The target is a single-stranded DNA-binding protein from Pseudomonadota, or possibly one domain of it. Its binding site is a face of beta strands, rich in hydrophobic side chains and bordered by loops with several acidic residues.

Target sequence: MQFVRLGEFFAAARITGPTHNLLQIRLGGPLDGFPICERLAGTGECRHKPLNEDQLVQHVLRGVAEANQHLGSAYVVSHIRYVENDTPPEKAYGFMAMRIVEHYHNGGAFESGLSTEQDG

Starting design, an 89-residue helical minibinder: GEVFTKAEANSFIQNNAIFILFKFRANPDKYGLSPKQKSKVIRKLLRLIYKAKSGKLSPKKQSKALAIVRKYGKDLPKVIKELADDDDD

Binder helix 1 lies across target Val4, Leu6, Ala13 and Leu22. Helix 2 meets the target around Ile15 and Thr43, and helix 3 reaches target Leu114. All structures and binding outcomes here are computed predictions, not laboratory measurements. Each round edits the current lead, the best binder so far.

## Round 1

Judge the Phe22→Thr, Gly73→Lys variant: does binding to the target drop?

Result: Yes, predicted binding drops sharply. Binder Phe22 sits among target Val4, Leu6, Ala11, Ala12, Ala13, Leu22 and Gln24, while Gly73 only grazes target Ser115. The variant cannot be placed reliably. Threonine is probably too small for that pocket, although the edits are not tested separately.

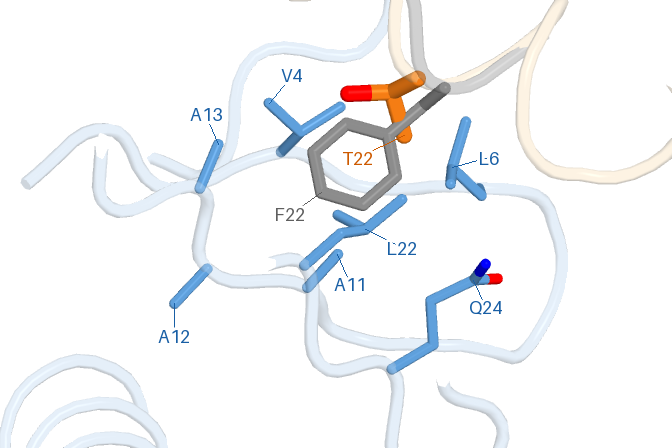
Phe22→Thr, with the old side chain gray, the new one orange, and target residues including Val4, Leu6 and Leu22 blue. Here and below, any dashes link polar atoms that lie close in one sampled model; the discussion ignores those that don't recur across predictions.

## Round 2

True or false: Asn15→Ile with Tyr50→Arg strengthens binding to the target.

Result: False; predicted binding gets weaker. Binder Asn15 brushes target Gln2, and Tyr50 in helix 2 rests on target Thr16 and Gly17. With no dependable model of the new complex, the cause stays open.

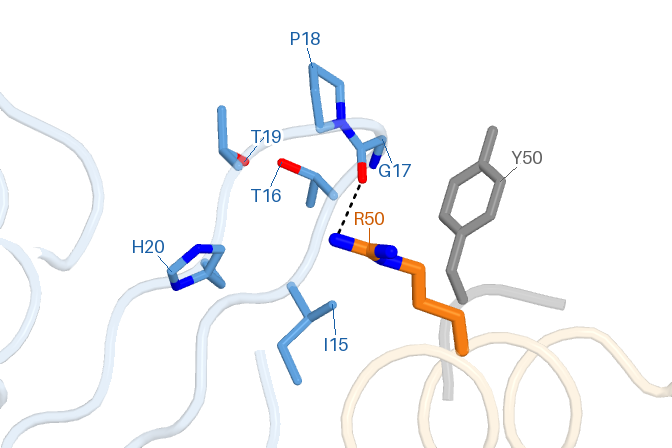
Tyr50→Arg beside target Thr16, Gly17 and Pro18.

## Round 3

Do Gln14→Ser, Phe19→Thr, Leu21→Ile and Phe22→Ile improve complementarity with the target?

Result: No, modelled binding worsens greatly. These helix 1 positions supply a hydrogen bond to target Gln2 and cover target Leu6 and Leu22. No convincing binding mode remains, plausibly because losing two aromatic rings removes much of the hydrophobic face.

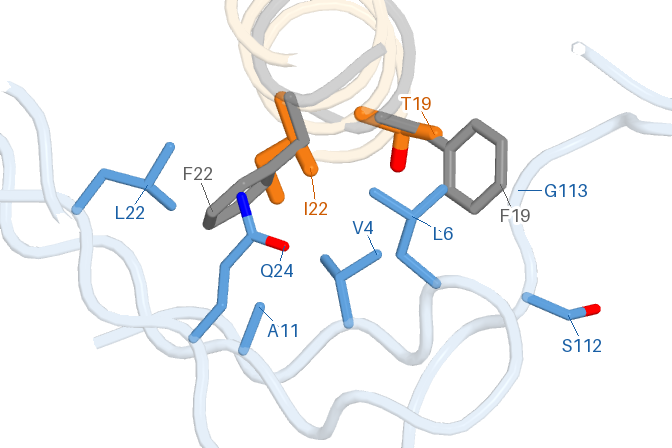
Phe22→Ile and Phe19→Thr with target Val4, Leu6 and Leu22.

## Round 4

Is binding to the target diminished in the Asn15→Lys variant?

Result: No; predicted binding is enhanced. Where asparagine hardly reaches target Gln2, lysine extends from helix 1 to lie against target Glu111. Its positive charge likely suits that acidic neighbor. Binder Asn16 also gains a hydrogen bond to the target Ser115 backbone, though binder Phe12 and Ile18 lose some packing. This variant becomes the current lead.

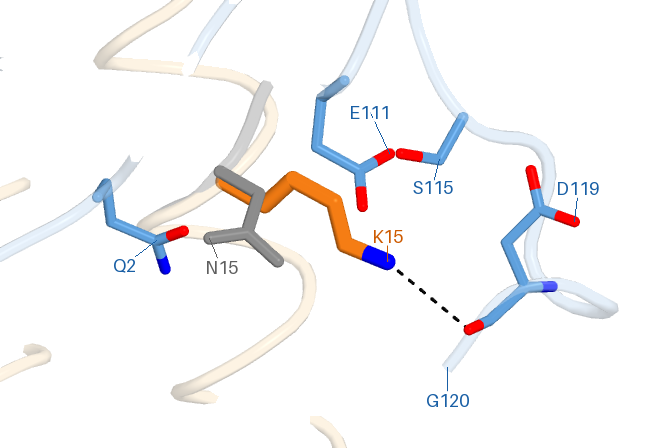
Asn15→Lys near target Gln2, Glu111 and Ser115.

## Round 5

Does Asn16→Tyr leave the binder's affinity intact?

Result: No, predicted affinity drops. Both side chains touch target Leu114 from helix 1, but tyrosine gives up the hydrogen bond to the target Ser115 backbone. Extra bulk apparently cannot replace a well-placed amide.

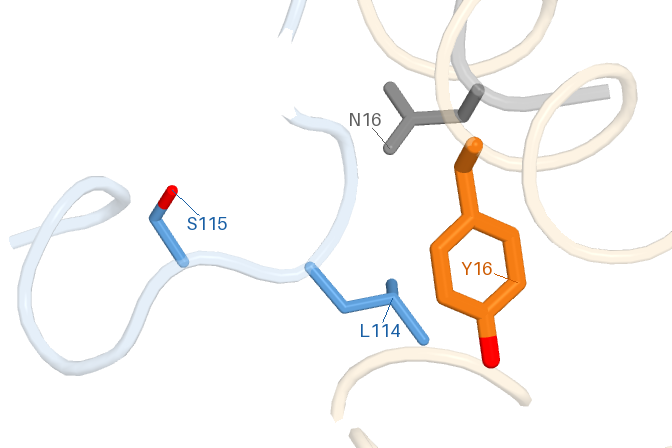
Asn16→Tyr beside target Leu114 and Ser115.

## Round 6

Judge the Ile42→Lys variant: does binding to the target drop?

Result: Yes, computed binding drops steeply. Ile42 in helix 2 leans on target Thr43. Lysine keeps that contact and adds hydrogen bonds to target His20 and the Thr43 backbone. However, binder Asn16 loses its bond to target Ser115, and binder Lys23 leaves target Leu6. These losses may outweigh the gains, but do not clearly explain so large a fall.

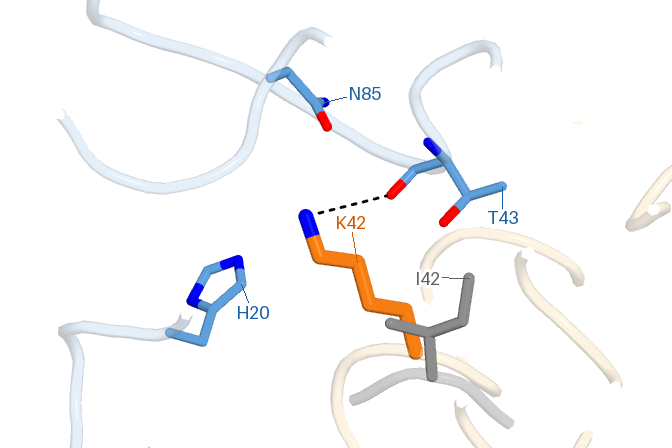
Ile42→Lys among target His20, Thr43 and Asn85.

## Round 7

True or false: Arg25→Gln strengthens binding to the target.

Result: False; binding is predicted to weaken. In the current lead, Arg25 of helix 1 lies against target Leu22 and Val83 and hydrogen-bonds to target Thr43. The shorter glutamine keeps only the Val83 contact, and binder Asn16 again loses its bond. A new hydrogen bond from binder Ser39 to the target Gly44 backbone seems insufficient compensation.

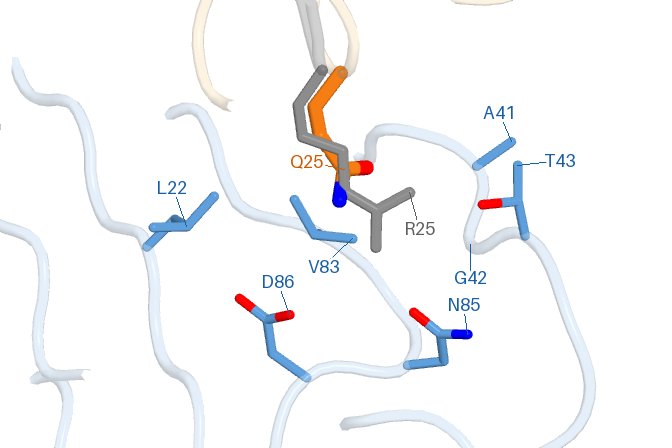
Arg25→Gln with target Leu22, Thr43 and Val83.

## Round 8

Does Phe22→Tyr improve complementarity at the interface?

Result: No, predicted binding becomes far worse. Just one hydroxyl is added, yet the binder no longer docks convincingly. The pocket around target Ala11, Ala13 and Leu22 probably lacks either room or a hydrogen-bond partner for it, and burying an unpaired polar group is costly.

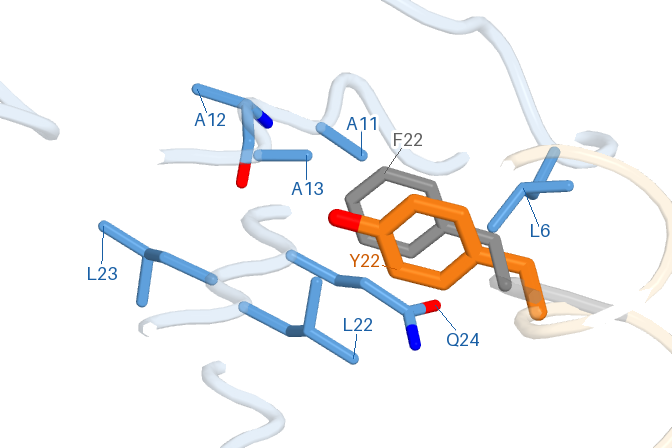
Phe22→Tyr among target Ala11, Ala13, Leu22 and Gln24.

## Round 9

Is binding diminished in the variant with Glu2→Asp, Lys15→Arg, Leu21→Ile and Leu46→Ile?

Result: Yes, modelled binding is diminished. Binder Arg15 gains a salt bridge to target Glu111 and a hydrogen bond to target Ser115, while binder Ile21 still meets target Leu22. But position 46 in helix 2 loses contact with target Ile15, and Asp2, in a binder loop, puts negative charge near target Glu117. Either could offset the gains.

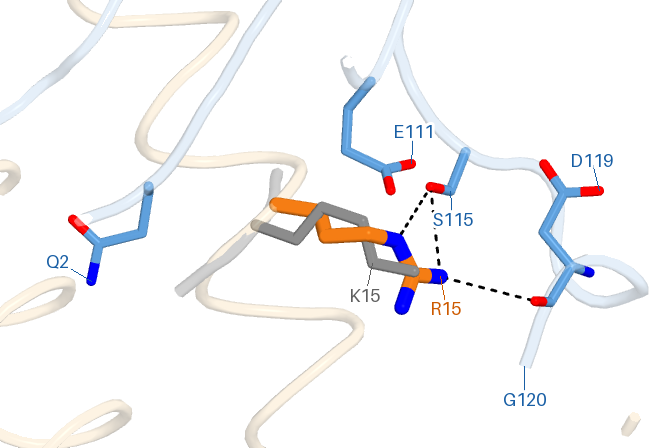
Lys15→Arg near target Glu111 and Ser115.

## Round 10

Do Glu2→Arg, Phe4→Ile, Phe12→Tyr and Phe19→Met leave affinity intact?

Result: No, expected affinity falls. Binder positions 4 and 12 let go of the target stretch from Ser115 to Glu117, and Arg2 finds no lasting partner. Binder Met19 retains target Val4, Leu6 and Ser112 but loses Gly113 and Leu114. Together, this suggests a looser hold on the target's C-terminal loop.

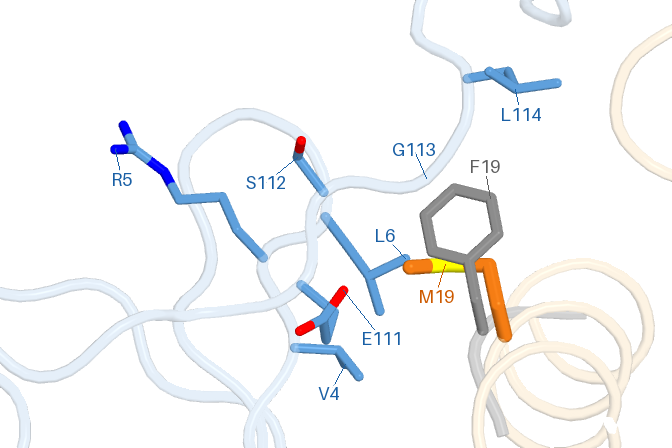
Phe19→Met with target Val4, Leu6, Ser112 and Leu114.

## Round 11

Judge the variant with Lys15→Arg, Asp29→Gly, Ile42→Glu and Lys51→Ala: does binding drop?

Result: Yes, it drops in the prediction. Binder Arg15 again pairs with target Glu111, and binder positions 29 and 51 make no lasting contact before or after. Binder Glu42 adds a hydrogen bond to target Thr43 but sits near target Asp86, so charge repulsion is a plausible cause.

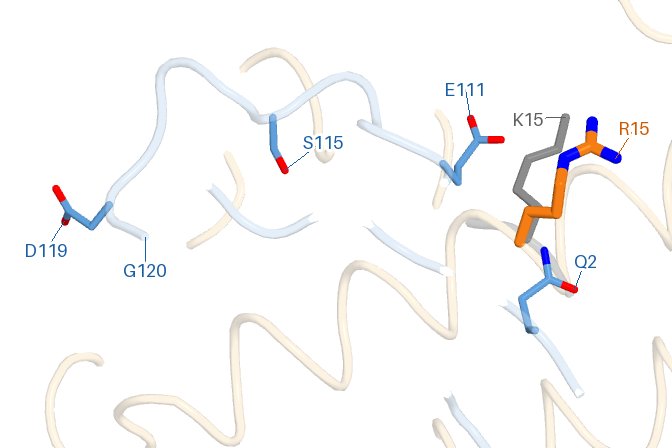
Lys15→Arg with target Gln2, Glu111 and Asp119.

## Round 12

True or false: combining Lys15→Gln, Lys38→Asn, Leu46→Lys and Tyr50→Arg strengthens binding.

Result: False; computed binding gets much weaker. The replaced residues contact target Glu111, Thr43, His20 and the stretch from Ile15 to Gly17, and the variant has no trustworthy placement. Removing the charge beside target Glu111 and adding one by hydrophobic target Ile15 may both hurt.

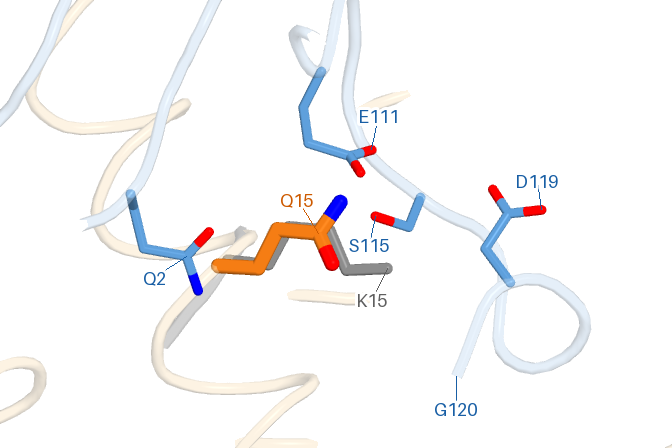
Lys15→Gln, overlaid on the current lead's pose, near target Glu111 and Ser115.

## Round 13

Do Phe12→Tyr, Lys15→His, Phe19→Asp and Lys38→Glu improve complementarity with the target?

Result: No, predicted binding worsens severely. Beforehand, binder Phe12 and Lys15 touch the target's C-terminal loop, Phe19 covers target Val4 and Leu6, and Lys38 meets target Thr43. The new complex is too uncertain to interpret, though aspartate on a hydrophobic patch is a likely liability.

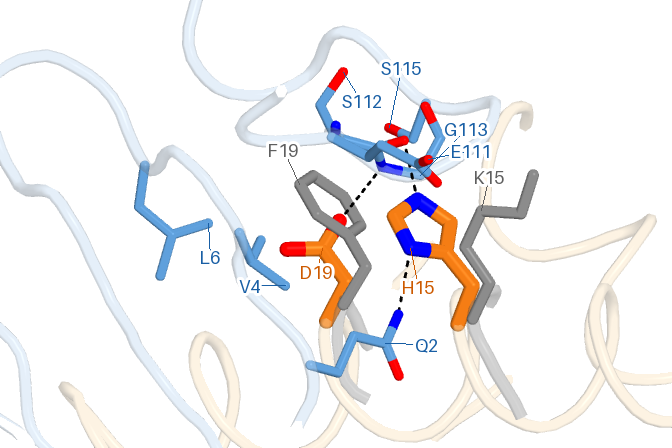
Phe19→Asp and Lys15→His with target Val4, Leu6 and Glu111.

## Round 14

Is binding diminished in the variant with Arg25→Gln, Ile42→Lys, Tyr50→Arg and Tyr72→Gln?

Result: No; it is predicted to be enhanced. The binder shifts, and its Gln25 keeps the contacts arginine made. Binder Lys42 gains a hydrogen bond to target Asn85 and a salt bridge with target Asp86. Where tyrosine only rested on the surface, binder Arg50 hydrogen-bonds to the backbone of target Gly17, Pro18 and Thr19. Gln72 in helix 3 picks up target Leu114.

The first two edits each hurt alone, and the third was part of a losing pair. Perhaps removing binder Arg25 makes room for Lys42's charge near target Asp86. All four edits pass into the current lead.

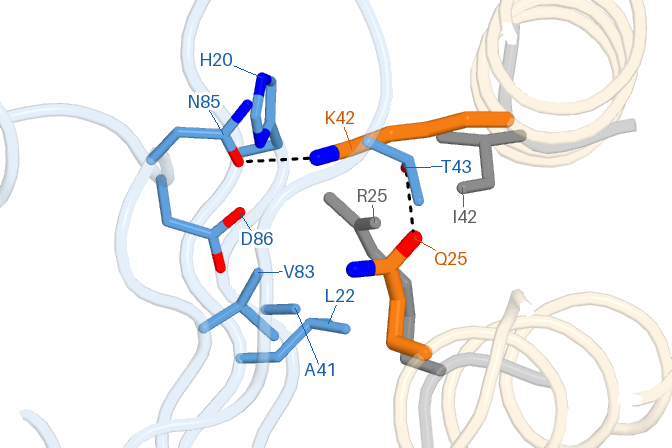
Arg25→Gln and Ile42→Lys with target Thr43, Val83, Asn85 and Asp86.

## Round 15

Do Lys15→Gln, Phe22→Leu, Gln25→Arg and Val69→Phe leave affinity intact?

Result: No, modelled affinity plunges, and no reliable complex emerges. Binder Val69 only skims target Leu114, whereas Lys15 forms a salt bridge with target Glu111 that glutamine cannot. Leucine may also underfill the pocket binder Phe22 occupies, and binder Arg25 may repel its neighbor Lys42. These effects cannot be separated.

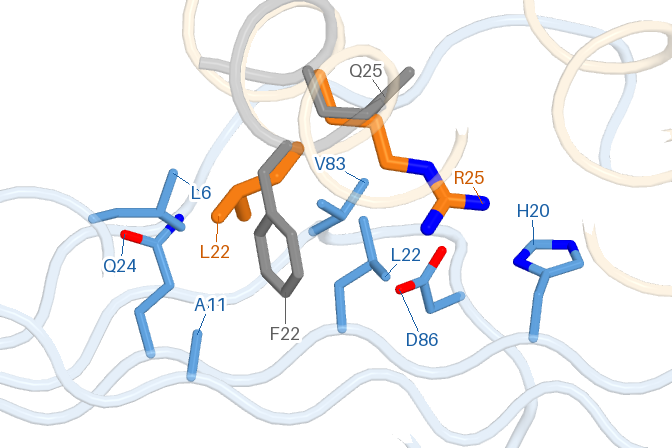
Phe22→Leu and Gln25→Arg, overlaid on the current lead's pose, with target Leu6, Leu22 and Asp86.

## Round 16

Judge the Phe19→Leu, Lys61→Arg variant: does binding to the target drop?

Result: No, predicted binding climbs. Binder Phe19 touches target Val4, Leu6 and Gly113; leucine touches target Val4 and Ser112. Position 61 in helix 3 has no steady contact either way. A better fit by the smaller hydrophobic side chain is thus the likelier explanation, but is not isolated. Both edits join the current lead.

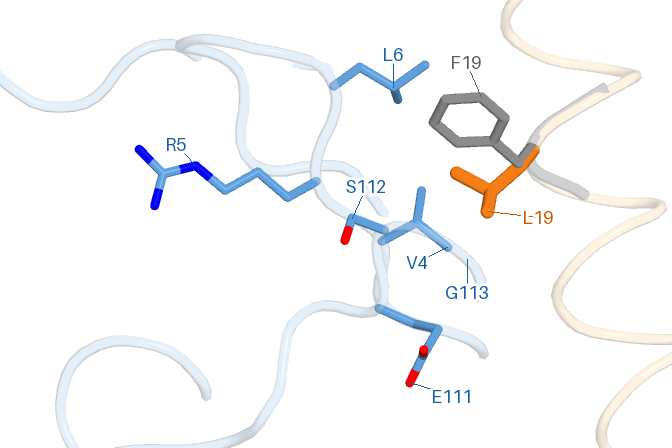
Phe19→Leu beside target Val4, Leu6 and Ser112.

## Round 17

True or false: Gln14→Arg with Arg50→Ser strengthens binding to the target.

Result: False; expected binding weakens. Binder Arg14 adds a hydrogen bond to target Gln2, but Ser50 loses all of arginine's contacts, including the backbone bonds to target Gly17, Pro18 and Thr19. Binder Lys42 and Lys53 also lose bonds to the target backbone. Serine is probably too short to anchor helix 2.

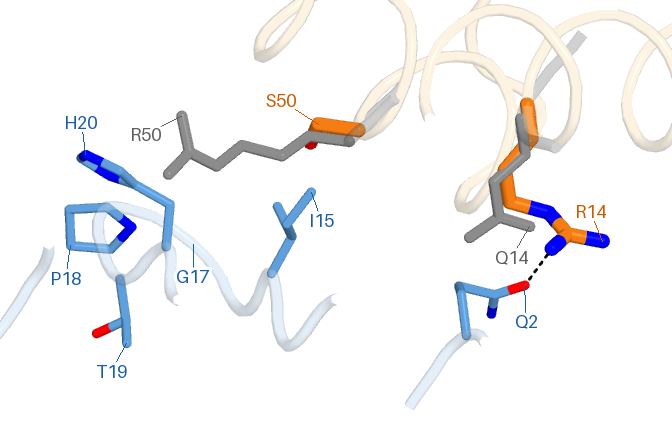
Arg50→Ser and Gln14→Arg with target Gln2, Gly17, Pro18 and Thr19.

## Round 18

Do Leu19→Gln and Arg50→Lys improve complementarity at the interface?

Result: No, computed binding worsens greatly. Binder Lys50 preserves the charge and the bond to target Gly17, but loses those to target Pro18 and Thr19. Binder Gln19 gains packing and backbone hydrogen bonds to target Arg5 and Glu111, yet sets a polar group against target Val4 and Leu6. Both that mismatch and the loss of arginine's broad hydrogen-bonding tip may contribute.

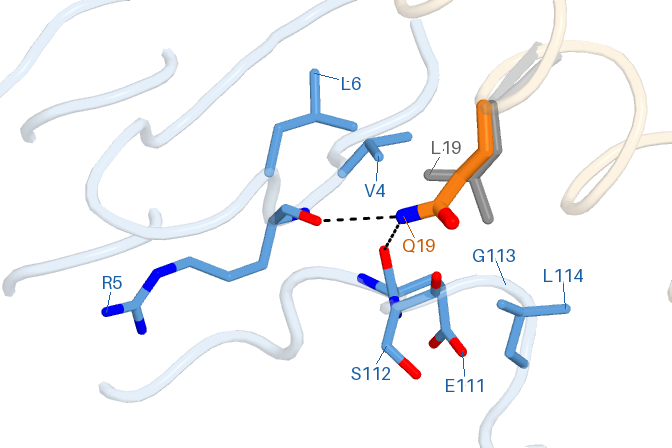
Leu19→Gln among target Val4, Arg5, Leu6 and Glu111.

## Round 19

Is binding diminished in the variant with Gln14→Glu, Leu19→Phe, Lys53→Phe and Lys74→Leu?

Result: Yes, predicted binding is diminished. Binder Glu14 gains a hydrogen bond to target Gln2, and Phe19 trades target Val4 for Leu6 and Gly113. The hydrogen bond from binder Lys53 to the target Ile15 backbone disappears, as does the salt bridge from binder Lys74 to target Glu117. Their hydrophobic replacements find no partners, which may explain the decline.

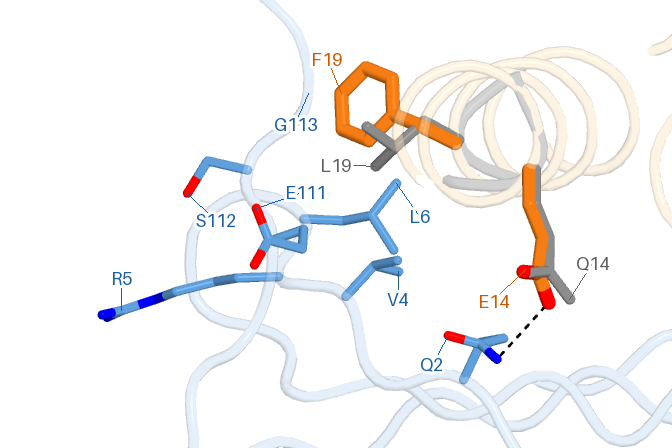
Leu19→Phe and Gln14→Glu with target Gln2, Val4, Leu6 and Ser112.

## What this target wants

The best design comes from round 16 and is predicted to bind far better than the start. It carries Asn15→Lys, Phe19→Leu, Arg25→Gln, Ile42→Lys, Tyr50→Arg, Lys61→Arg and Tyr72→Gln.

Final sequence: GEVFTKAEANSFIQKNAILILFKFQANPDKYGLSPKQKSKVKRKLLRLIRKAKSGKLSPKRQSKALAIVRKQGKDLPKVIKELADDDDD

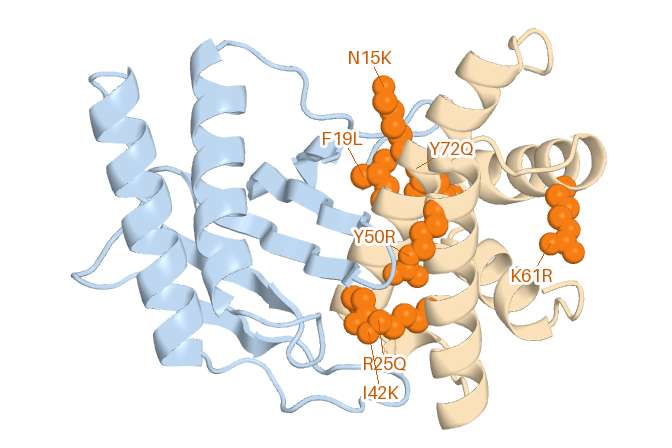
The final complex, with the target pale blue, the binder pale orange, and side chains that differ from the start as orange spheres.

The predictions favor a hydrophobic center built on binder Phe22, flanked by Ile18, Leu19 and Leu21, with binder Leu46 and Ile49 covering target Ile15. Around it they favor long, positive side chains: binder Lys15 by target Glu111, Lys74 by target Glu117, and Arg50 and Lys53 bonding to the target backbone between Ile15 and Thr19. Binder Lys42, by target Thr43 and Asn85, is favored in combination with Gln25, Arg50 and Gln72, but not alone.

In the binder, the predictions argue most directly against tyrosine at 22 or 16. Combined edits also suggest avoiding smaller residues at 22, polar ones at 19, an acid at 42, and serine or lysine at 50. Extra hydrogen bonds do not by themselves ensure better predicted binding, and an edit that loses alone can still belong to a better combination.